A surface that mixes exposed nonpolar side chains with charges of both signs poses a double problem: a binder must cover the former without stranding the latter away from water or a partner. The site considered here, on a transcriptional repressor from Betaproteobacteria, presents methionine, proline and tyrosine among basic and acidic residues, mostly on helices.

The target sequence, possibly a single domain of the protein, is: MTNIDSVLSHAEEYCQNNRIRLTPKRKQVLYALVKAEKALSAYELIEELKRKFNNVLQPMSIYRILDFLTANQLIHRLSTANKFIACSHITCNHAHEAPQFLICGSCHKVTEINIDKSLMSTLRGNIQKEGFKLVSPQLELSCMCDDCASGINLI

The starting design, a 92-residue minibinder, is: GDEDDYDDDDEPDDELDKLMNKVYDRFKKKAKEEGYDVKEYFSKVEVYFYQVRKGNLSPKEVLKILKRLIKNDPERADVFRIFYEALKEAID

Predicted starting complex, target first:
């Protein structure tokens, strides 16, 4: 609760400082994502806004909001699941490289990490050897978080 | 009103947005009528709404994809059929 309020306050300061208009609907979507602490689909967001704010949105309206928040680096889209997550660096004062995500296949917990620049350079080199060019450095890695793994390892 | 009342998200939908919102309403209704969980079913086709919004696929291209998926993926054919019907009815 206190952490959610802090993240939202930083997001408001960021938007004010960058002349980004955080309308009531944009703030509600961002709030829902920050509170969830996991990736949400557009459908889940439509239902959450209806449930929490009595605000009924159509899919194309929610996608316009999500595009805006993504373009302004407040949220990220996870392309493999077509879900959205609040940027963990909203409170950070300096720009980061494109994020890498660890996604738990069991509980859907998402953790954002940074991969070292030298490792990313090696990865780009290996990709180029195969005749491909890395057009998006955002990586989404299927994983199992420790909480889920501890339940699976019991016999 | 003033700029505080204006929200880009409240702009009038273009024809494509109107179509796809109509498809969503029809899909949701059809899924409920057949006793399916709307969240589960929509999650399987939601990517096509996003791709149409981004301009990567046209509604007609989605229809062609759905025909192929219905034929080649019998386990999920019901969700693709419901989406196909909703989309075709909205286009017509």
């Amino acid at each position: 609760m206190t952490n959610i309020d802090s993240v939202l306050s930083h997001a408001e300061e960021y938007c004010q400082n960058n002349r980004i208009r955080l309308t009531p609907k944009r703030k509600q979507v961002l709030y829902a994502l920050v509170k969830a602490e996991k990736a949400l689909s557009a459908y889940e967001l439509i239902e959450e806004l209806k449930r929490k704010f009595n605000n009924v949105l159509q899919p194309m309206s929610i996608y316009r909001i999500l595009d805006f928040l993504t373009a302004n680096q407040l949220i990220h889209r996870l392309s493999t699941a077509n879900k959205f997550i609040a940027c963990s660096h909203i409170t950070c004062n300096h720009a980061h490289e494109a994020p890498q995500f660890l996604i738990c296949g069991s509980c859907h917990k998402v953790t954002e990490i940074n991969i070292d620049k030298s490792l990313m350079s090696t990865l780009r080199g290996n990709i180029q050897k195969e005749g491909f060019k890395l057009v998006s450095p955002q990586l989404e890695l299927s994983c199992m978080c420790d909480d889920c793994a501890s339940g699976i390892n019991l016999i | 009103g003033d700029e505080d009342d204006y929200d880009d998200d409240d702009e009038p939908d273009d024809e494509l947005d109107k179509l796809m919102n109509k498809v969503y309403d029809r899909f949701k209704k059809k899924a409920k009528e057949e006793g399916y969980d709307v969240k589960e079913y929509f999650s399987k086709v939601e990517v096509y709404f996003y791709q149409v919004r981004k301009g990567n696929l046209s509604p007609k291209e989605v229809l062609k994809i759905l025909k192929r998926l219905i034929k080649n993926d019998p386990e999920r054919a019901d969700v693709f059929r419901i989406f196909y019907e909703a989309l075709k009815e909205a286009i017509d």

All structures and binding effects described here are computed and would need confirming by experiment. The binder meets the target through an acidic N-terminal loop and its first two helices. Each variant is made from, and compared with, the best design so far, called the parent sequence. Residues belong to the binder unless assigned to the target.

The first variant carries p.Arg53Tyr and p.Lys54Ile in helix 2. Both original residues form salt bridges with target Asp67, and Arg53 also lies against target Met60, Tyr63 and Arg64. With the pair in place, the binder is predicted to bind about as well as before, and the parent sequence stands. Tyr53 keeps the packing and hydrogen-bonds to target Asp67, while Ile54 makes no lasting contact, so a gain and a loss may cancel.

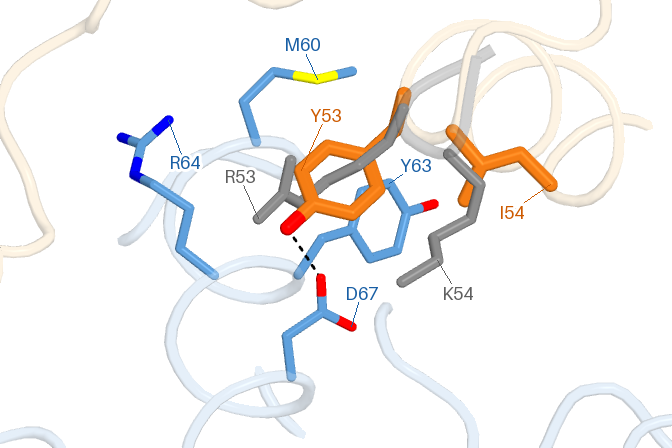
Replacements p.Arg53Tyr and p.Lys54Ile, with old side chains in gray, new ones in orange, and target Met60, Tyr63, Arg64 and Asp67 in blue. Here and below, any dashes link polar atoms that lie close in one sampled model; the text goes by what most predictions agree on, which may be fewer bonds.

The next variant combines p.Glu3Arg, p.Tyr24Leu and p.Arg53Lys. Besides Arg53, it alters loop residue Glu3, which has a backbone hydrogen bond with target Arg21, and Tyr24 of helix 1, which rests on target Tyr43 and Pro59. Introduced into the parent sequence, these replacements produce a large loss in predicted binding. The complex cannot be modelled reliably, leaving the cause unresolved.

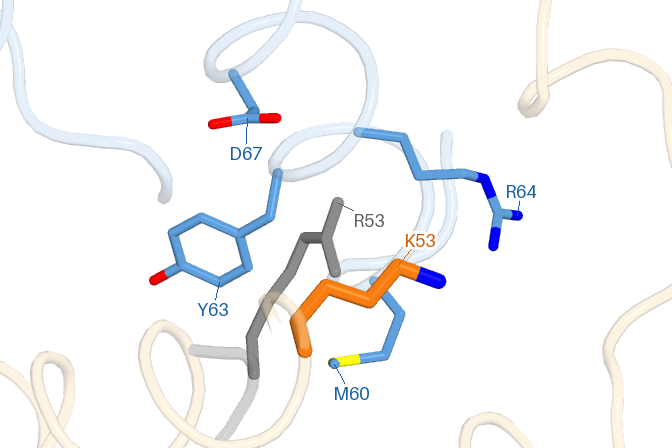
Replacement p.Arg53Lys beside target Met60, Tyr63, Arg64 and Asp67.

The charge reversal p.Arg53Glu comes with p.Asp7Ser and p.Glu11Leu in the loop, where Asp7 contacts target Thr23 and Glu11 grazes target Arg64. Together they are expected to render the binder less potent. Neither new loop residue engages firmly. Glu53 pairs with target Arg64 but sits near target Asp67, suggesting repulsion between carboxylates.

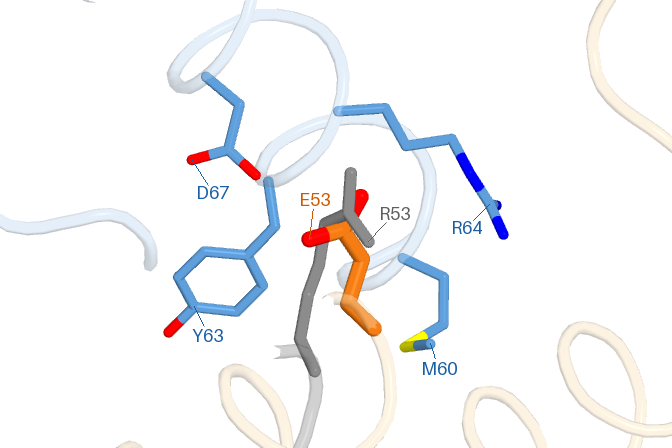
Replacement p.Arg53Glu with target Met60, Tyr63, Arg64 and Asp67.

Replacements p.Asp10Trp and p.Glu46Asn remove two acids. Asp10 in the loop pairs with target Lys25, while Glu46 in helix 2 hydrogen-bonds to the target's Tyr63 and Ala42 backbone. With both in place, the binder is predicted to bind far worse. No dependable arrangement emerges, and either missing carboxylate could be responsible.

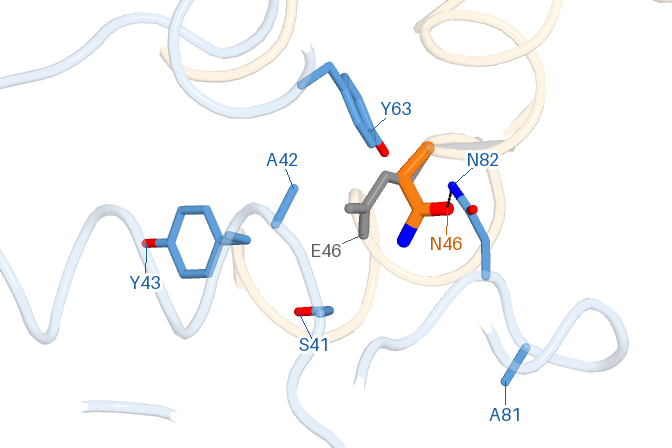
Replacement p.Glu46Asn near target Ser41, Ala42, Tyr43 and Tyr63.

Another variant joins p.Glu3Leu, p.Asp8Gly and p.Phe49Asn. Glu3 contacts target Arg21, Asp8 pairs with target Arg26, and Phe49 in helix 2 covers target Met60. In the parent sequence, the set produces a large computed loss in binding. The binder's placement is uncertain, although giving up both an ion pair and nonpolar cover is plausibly costly.

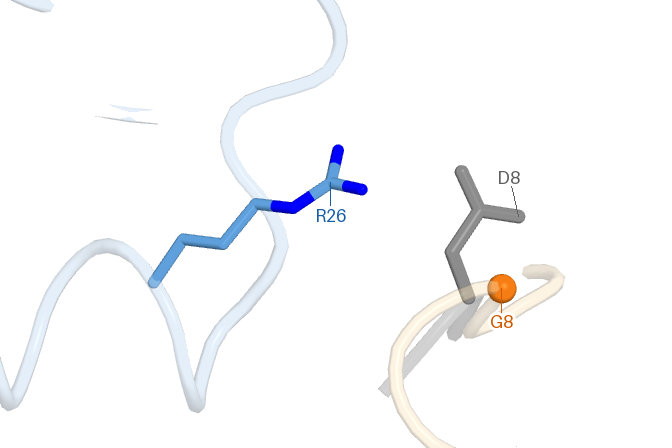
Replacement p.Asp8Gly beside target Arg26.

In helix 2, p.Lys39Trp accompanies p.Glu46Asn and p.Arg53Gln. Lys39 lies against target Tyr43 and pairs with target Glu44, while Glu46 and Arg53 both reach target Tyr63. The combination is predicted to render the binder far less potent. No trustworthy model of the complex is available to separate the effects of these lost charges.

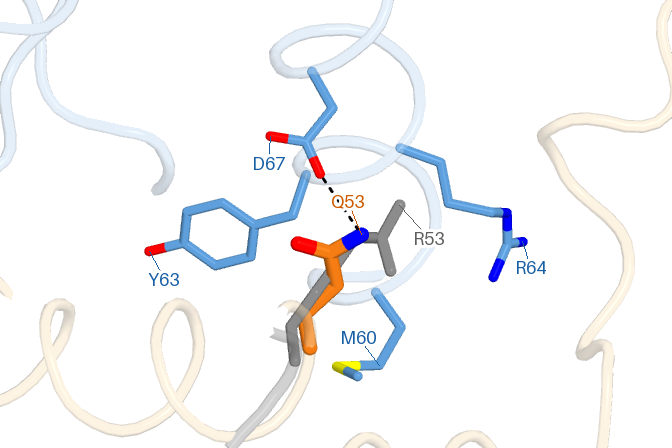
Replacement p.Arg53Gln with target Met60, Tyr63, Arg64 and Asp67.

Next, p.Asp7Leu is paired with p.Arg53Tyr, altering the contact with target Thr23 and a salt bridge to target Asp67. With these in place, the binder is predicted to bind better, and this becomes the parent sequence. Leu7 has no stable partner, whereas Tyr53 lies across target Met60, Tyr63, Arg64 and Asp67, hydrogen-bonding to the last. Unlike the first variant, this one retains Lys54, so a ring and a neighbouring cation may serve this patch well together, though Leu7 could contribute indirectly.

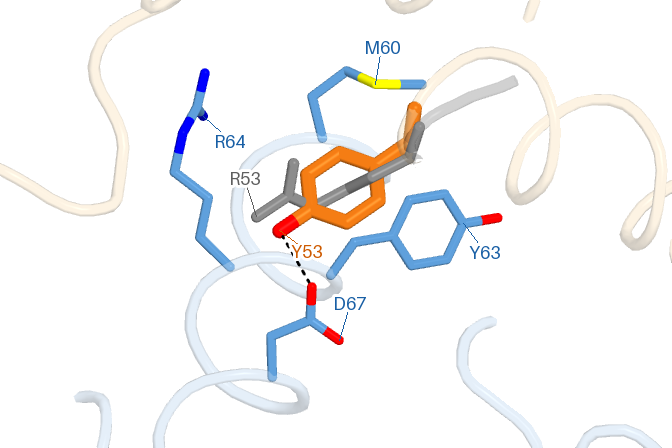
Replacement p.Arg53Tyr against target Met60, Tyr63, Arg64 and Asp67.

Replacements p.Tyr24Trp and p.Val47Ile enlarge the ring resting on target Tyr43 and Pro59 and a helix 2 side chain that just reaches target Asn82. Introduced into the parent sequence, they produce a predicted gain in binding, and both are kept. Trp24 additionally reaches target Ala42 and Ile46, Ile47 settles against target Asn82, and Lys28 pairs with target Glu47. Fuller packing probably outweighs the hydrogen bonds lost to target Gln58 and Tyr63.

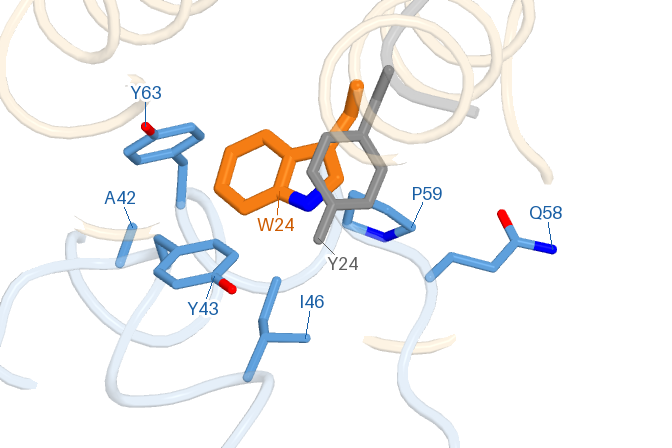
Replacement p.Tyr24Trp among target Ala42, Tyr43, Ile46 and Pro59.

The following variant contains p.Asp9Glu, p.Asp13Leu and p.Asp25Glu. In the loop, Asp9 engages target Thr23, Arg26 and Ile65, and Asp13 pairs with target Arg64; Asp25 in helix 1 skims target Pro59. These replacements are expected to render the binder less potent. Glu9 keeps the salt bridge to target Arg26 and Glu25 remains peripheral, but Leu13 cannot pair with arginine and Lys28 loses its own bridge, which may explain the decline.

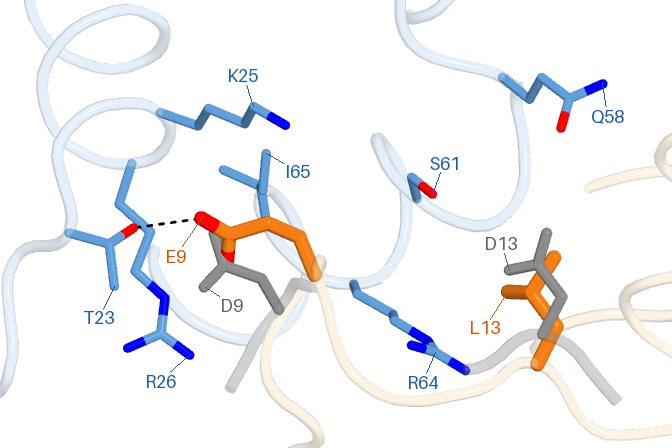
Replacements p.Asp9Glu and p.Asp13Leu near target Thr23, Lys25, Arg26, Arg64 and Ile65.

Replacement p.Asp4Tyr, at a loop position without a regular partner, comes with p.Asp17Glu in helix 1, where Asp17 touches target Met60 and pairs with target Arg64. With both in place, the binder is predicted to bind worse. Glu17 preserves those contacts and Tyr4 only brushes target Arg21. Asn21 loses its hydrogen bond to the target Met60 backbone, but the replaced residues' own contacts offer no explanation.

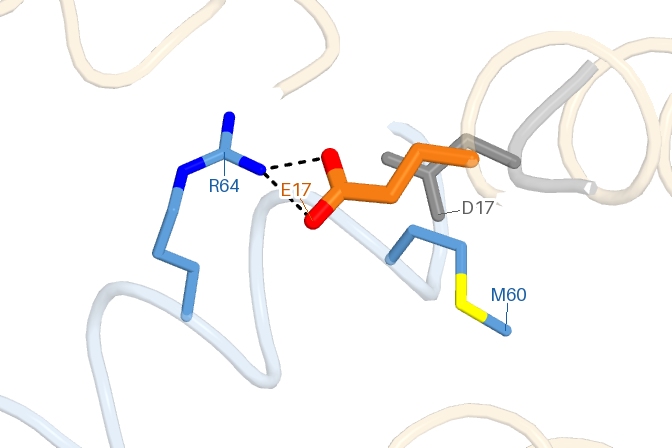
Replacement p.Asp17Glu beside target Met60 and Arg64.

Replacements p.Asp9Glu, p.Asn21Ser and p.Phe42Met span the loop and both helices. Asp9 pairs with target Arg26, Asn21 engages target Gln58, Pro59 and Met60, and Phe42 leans on target Tyr43. Introduced into the parent sequence, they produce a computed gain in binding and are all carried forward. Glu9 keeps the salt bridge, Ser21 touches target Gln58, and Met42 stays on target Tyr43. Asp10 gains contacts with target Arg26, Arg64 and Ile65, so the benefit may lie in a reseated loop. Glu9 also appeared in a rejected variant and cannot take sole credit.

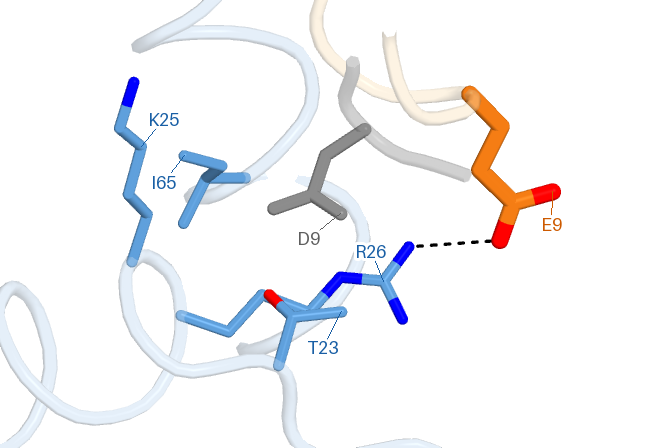
Replacement p.Asp9Glu with target Thr23, Lys25, Arg26 and Ile65.

The pair p.Asp17Glu and p.Glu46Asp lengthens the acid facing target Arg64 and shortens the one now hydrogen-bonded to the target's Ser41 and the backbone of its Ala42 and Tyr43. This renders the binder neither more nor less potent in the prediction, so the parent sequence stays. Glu17 keeps its partners, while the binder shifts and Asp46 bonds to target Asn82, perhaps compensating for the bonds given up.

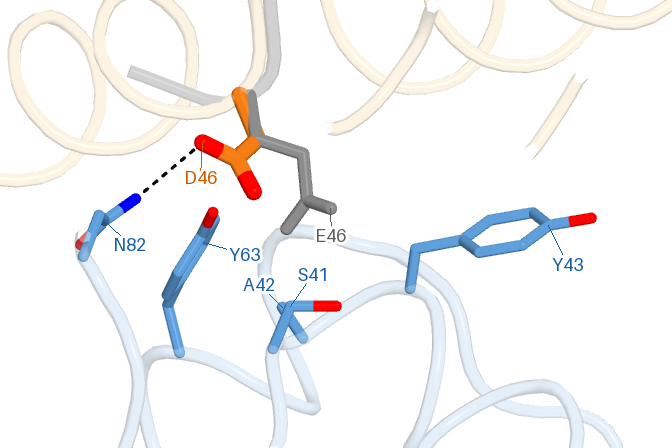
Replacement p.Glu46Asp near target Ser41, Ala42, Tyr43 and Asn82.

A related variant alters the same two acids through p.Asp17Glu and p.Glu46Ser, adding p.Lys60Glu at a helix 3 position without lasting target contact. With these in place, the binder is expected to bind worse. It shifts again, Ser46 bonds to target Asn82, and Glu60 remains unengaged. Comparison with the preceding variant suggests that a carboxylate at position 46 matters, although the helix 3 charge reversal could contribute.

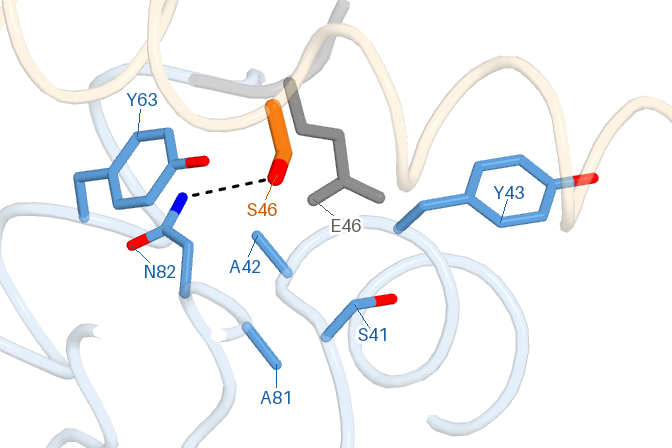
Replacement p.Glu46Ser near target Ser41, Ala42, Tyr43 and Asn82.

Replacements p.Asp13Tyr, p.Lys28Arg and p.Tyr53Val come next. Asp13 now hydrogen-bonds to target Gln58, Lys28 in helix 1 meets target Tyr43 and Glu47, and Tyr53 reaches from target Met60 to target Asp67. In the parent sequence, they produce a loss in predicted binding. Tyr13 disengages, Arg28 forms no salt bridge, and Val53 retains some packing but misses target Asp67. The lost polar contacts probably share responsibility.

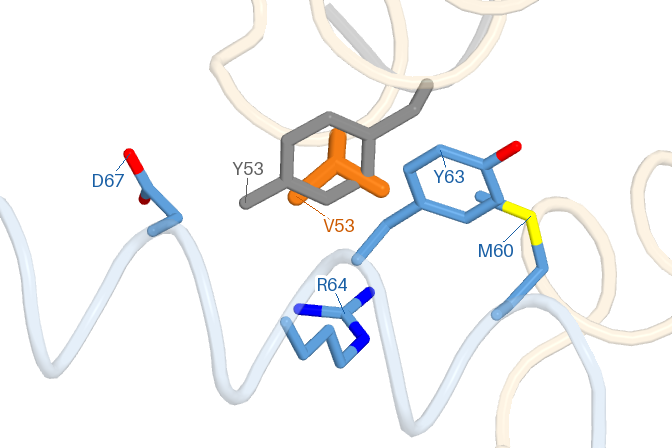
Replacement p.Tyr53Val with target Met60, Tyr63, Arg64 and Asp67.

The pair p.Glu11Pro and p.Lys54Phe alters two salt bridges, from Glu11 to target Lys25 and from Lys54 to target Asp67. It is predicted to render the binder less potent. Pro11 merely grazes target Arg64, and Phe54 touches target Asp67 without balancing its charge. Neighbouring loop contacts also disappear, possibly because proline restricts the backbone.

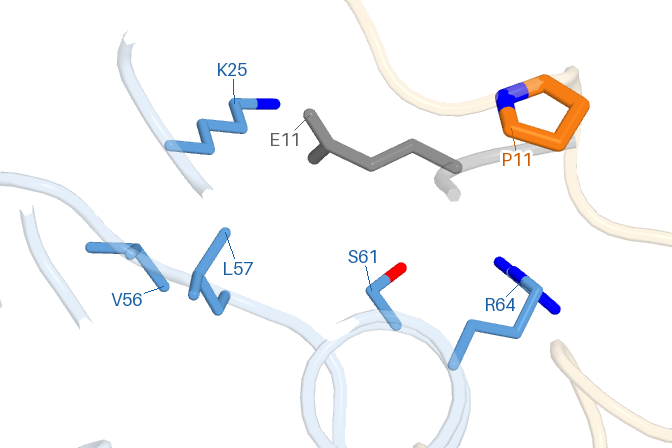
Replacement p.Glu11Pro near target Lys25, Leu57 and Arg64.

Another variant combines p.Pro12Asp, p.Lys39Phe and p.Tyr53Trp. Pro12 in the loop rests on target Arg64, Lys39 pairs with target Glu44, and Tyr53 hydrogen-bonds to target Asp67. With all three in place, the binder is predicted to bind far worse. Asp12 and Trp53 keep the packing, but both the salt bridge and the hydrogen bond vanish, suggesting that aromatic bulk poorly replaces the polar partners of these target acids.

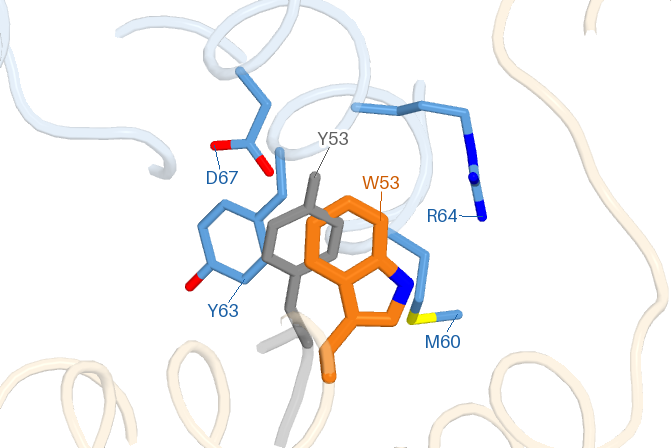
Replacement p.Tyr53Trp against target Met60, Tyr63, Arg64 and Asp67.

Replacements p.Asp17Leu and p.Glu46Leu substitute hydrocarbon for the acids facing target Arg64 and the target's Ser41 to Tyr43 segment. Introduced into the parent sequence, they produce a large computed loss in binding. Leu17 touches target Met60, and Leu46 touches target Tyr43 and Pro59. Neither side chain can form salt bridges or hydrogen bonds, which probably leaves polar target groups unsatisfied.

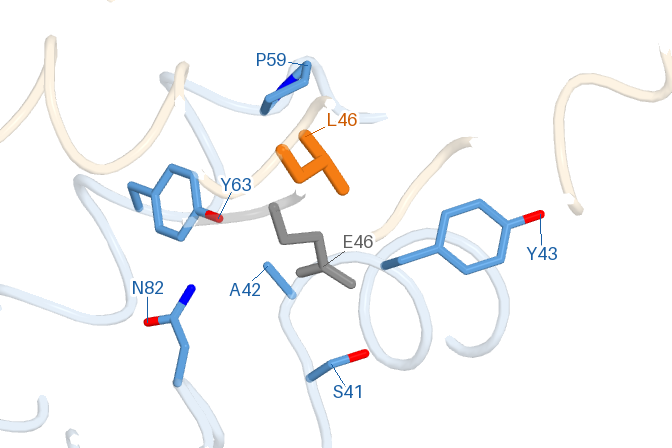
Replacement p.Glu46Leu among target Ser41, Ala42, Tyr43, Pro59 and Tyr63.

The best design overall carries p.Asp7Leu, p.Asp9Glu, p.Asn21Ser, p.Tyr24Trp, p.Phe42Met, p.Val47Ile and p.Arg53Tyr. It is predicted to bind far better than the starting design, through a confidently modelled interface.

Its sequence is: GDEDDYLDEDEPDDELDKLMSKVWDRFKKKAKEEGYDVKEYMSKVEIYFYQVYKGNLSPKEVLKILKRLIKNDPERADVFRIFYEALKEAID

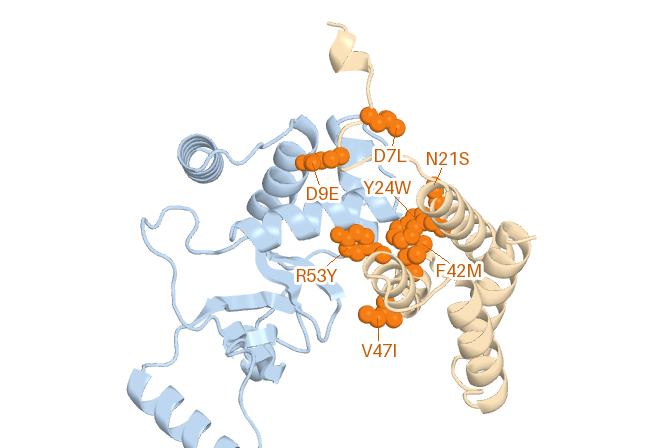
The final complex, with the target in pale blue, the binder in pale orange, and side chains that differ from the start as orange spheres.

The predictions favor a binder that covers the target's nonpolar patches while matching the charges around them, although no replacement is tested alone and individual preferences remain inferences. Trp24, Val38 and Met42 surround target Tyr43, Met20 and Tyr53 cover target Met60, and Ile47 and Tyr50 extend the packing. Position 24 appears to suit a large ring, and position 53 a tyrosine that both packs and hydrogen-bonds. Acids at positions 9 to 11 and 17 answer target Lys25, Arg26 and Arg64, while lysines at 28, 39 and 54 answer target Glu47, Glu44 and Asp67. Position 46 is best kept acidic, with glutamate reaching the target backbone and aspartate apparently tolerated. The predictions argue against placing an acid at position 53, beside target Asp67, and against trading these paired charges for hydrophobic bulk.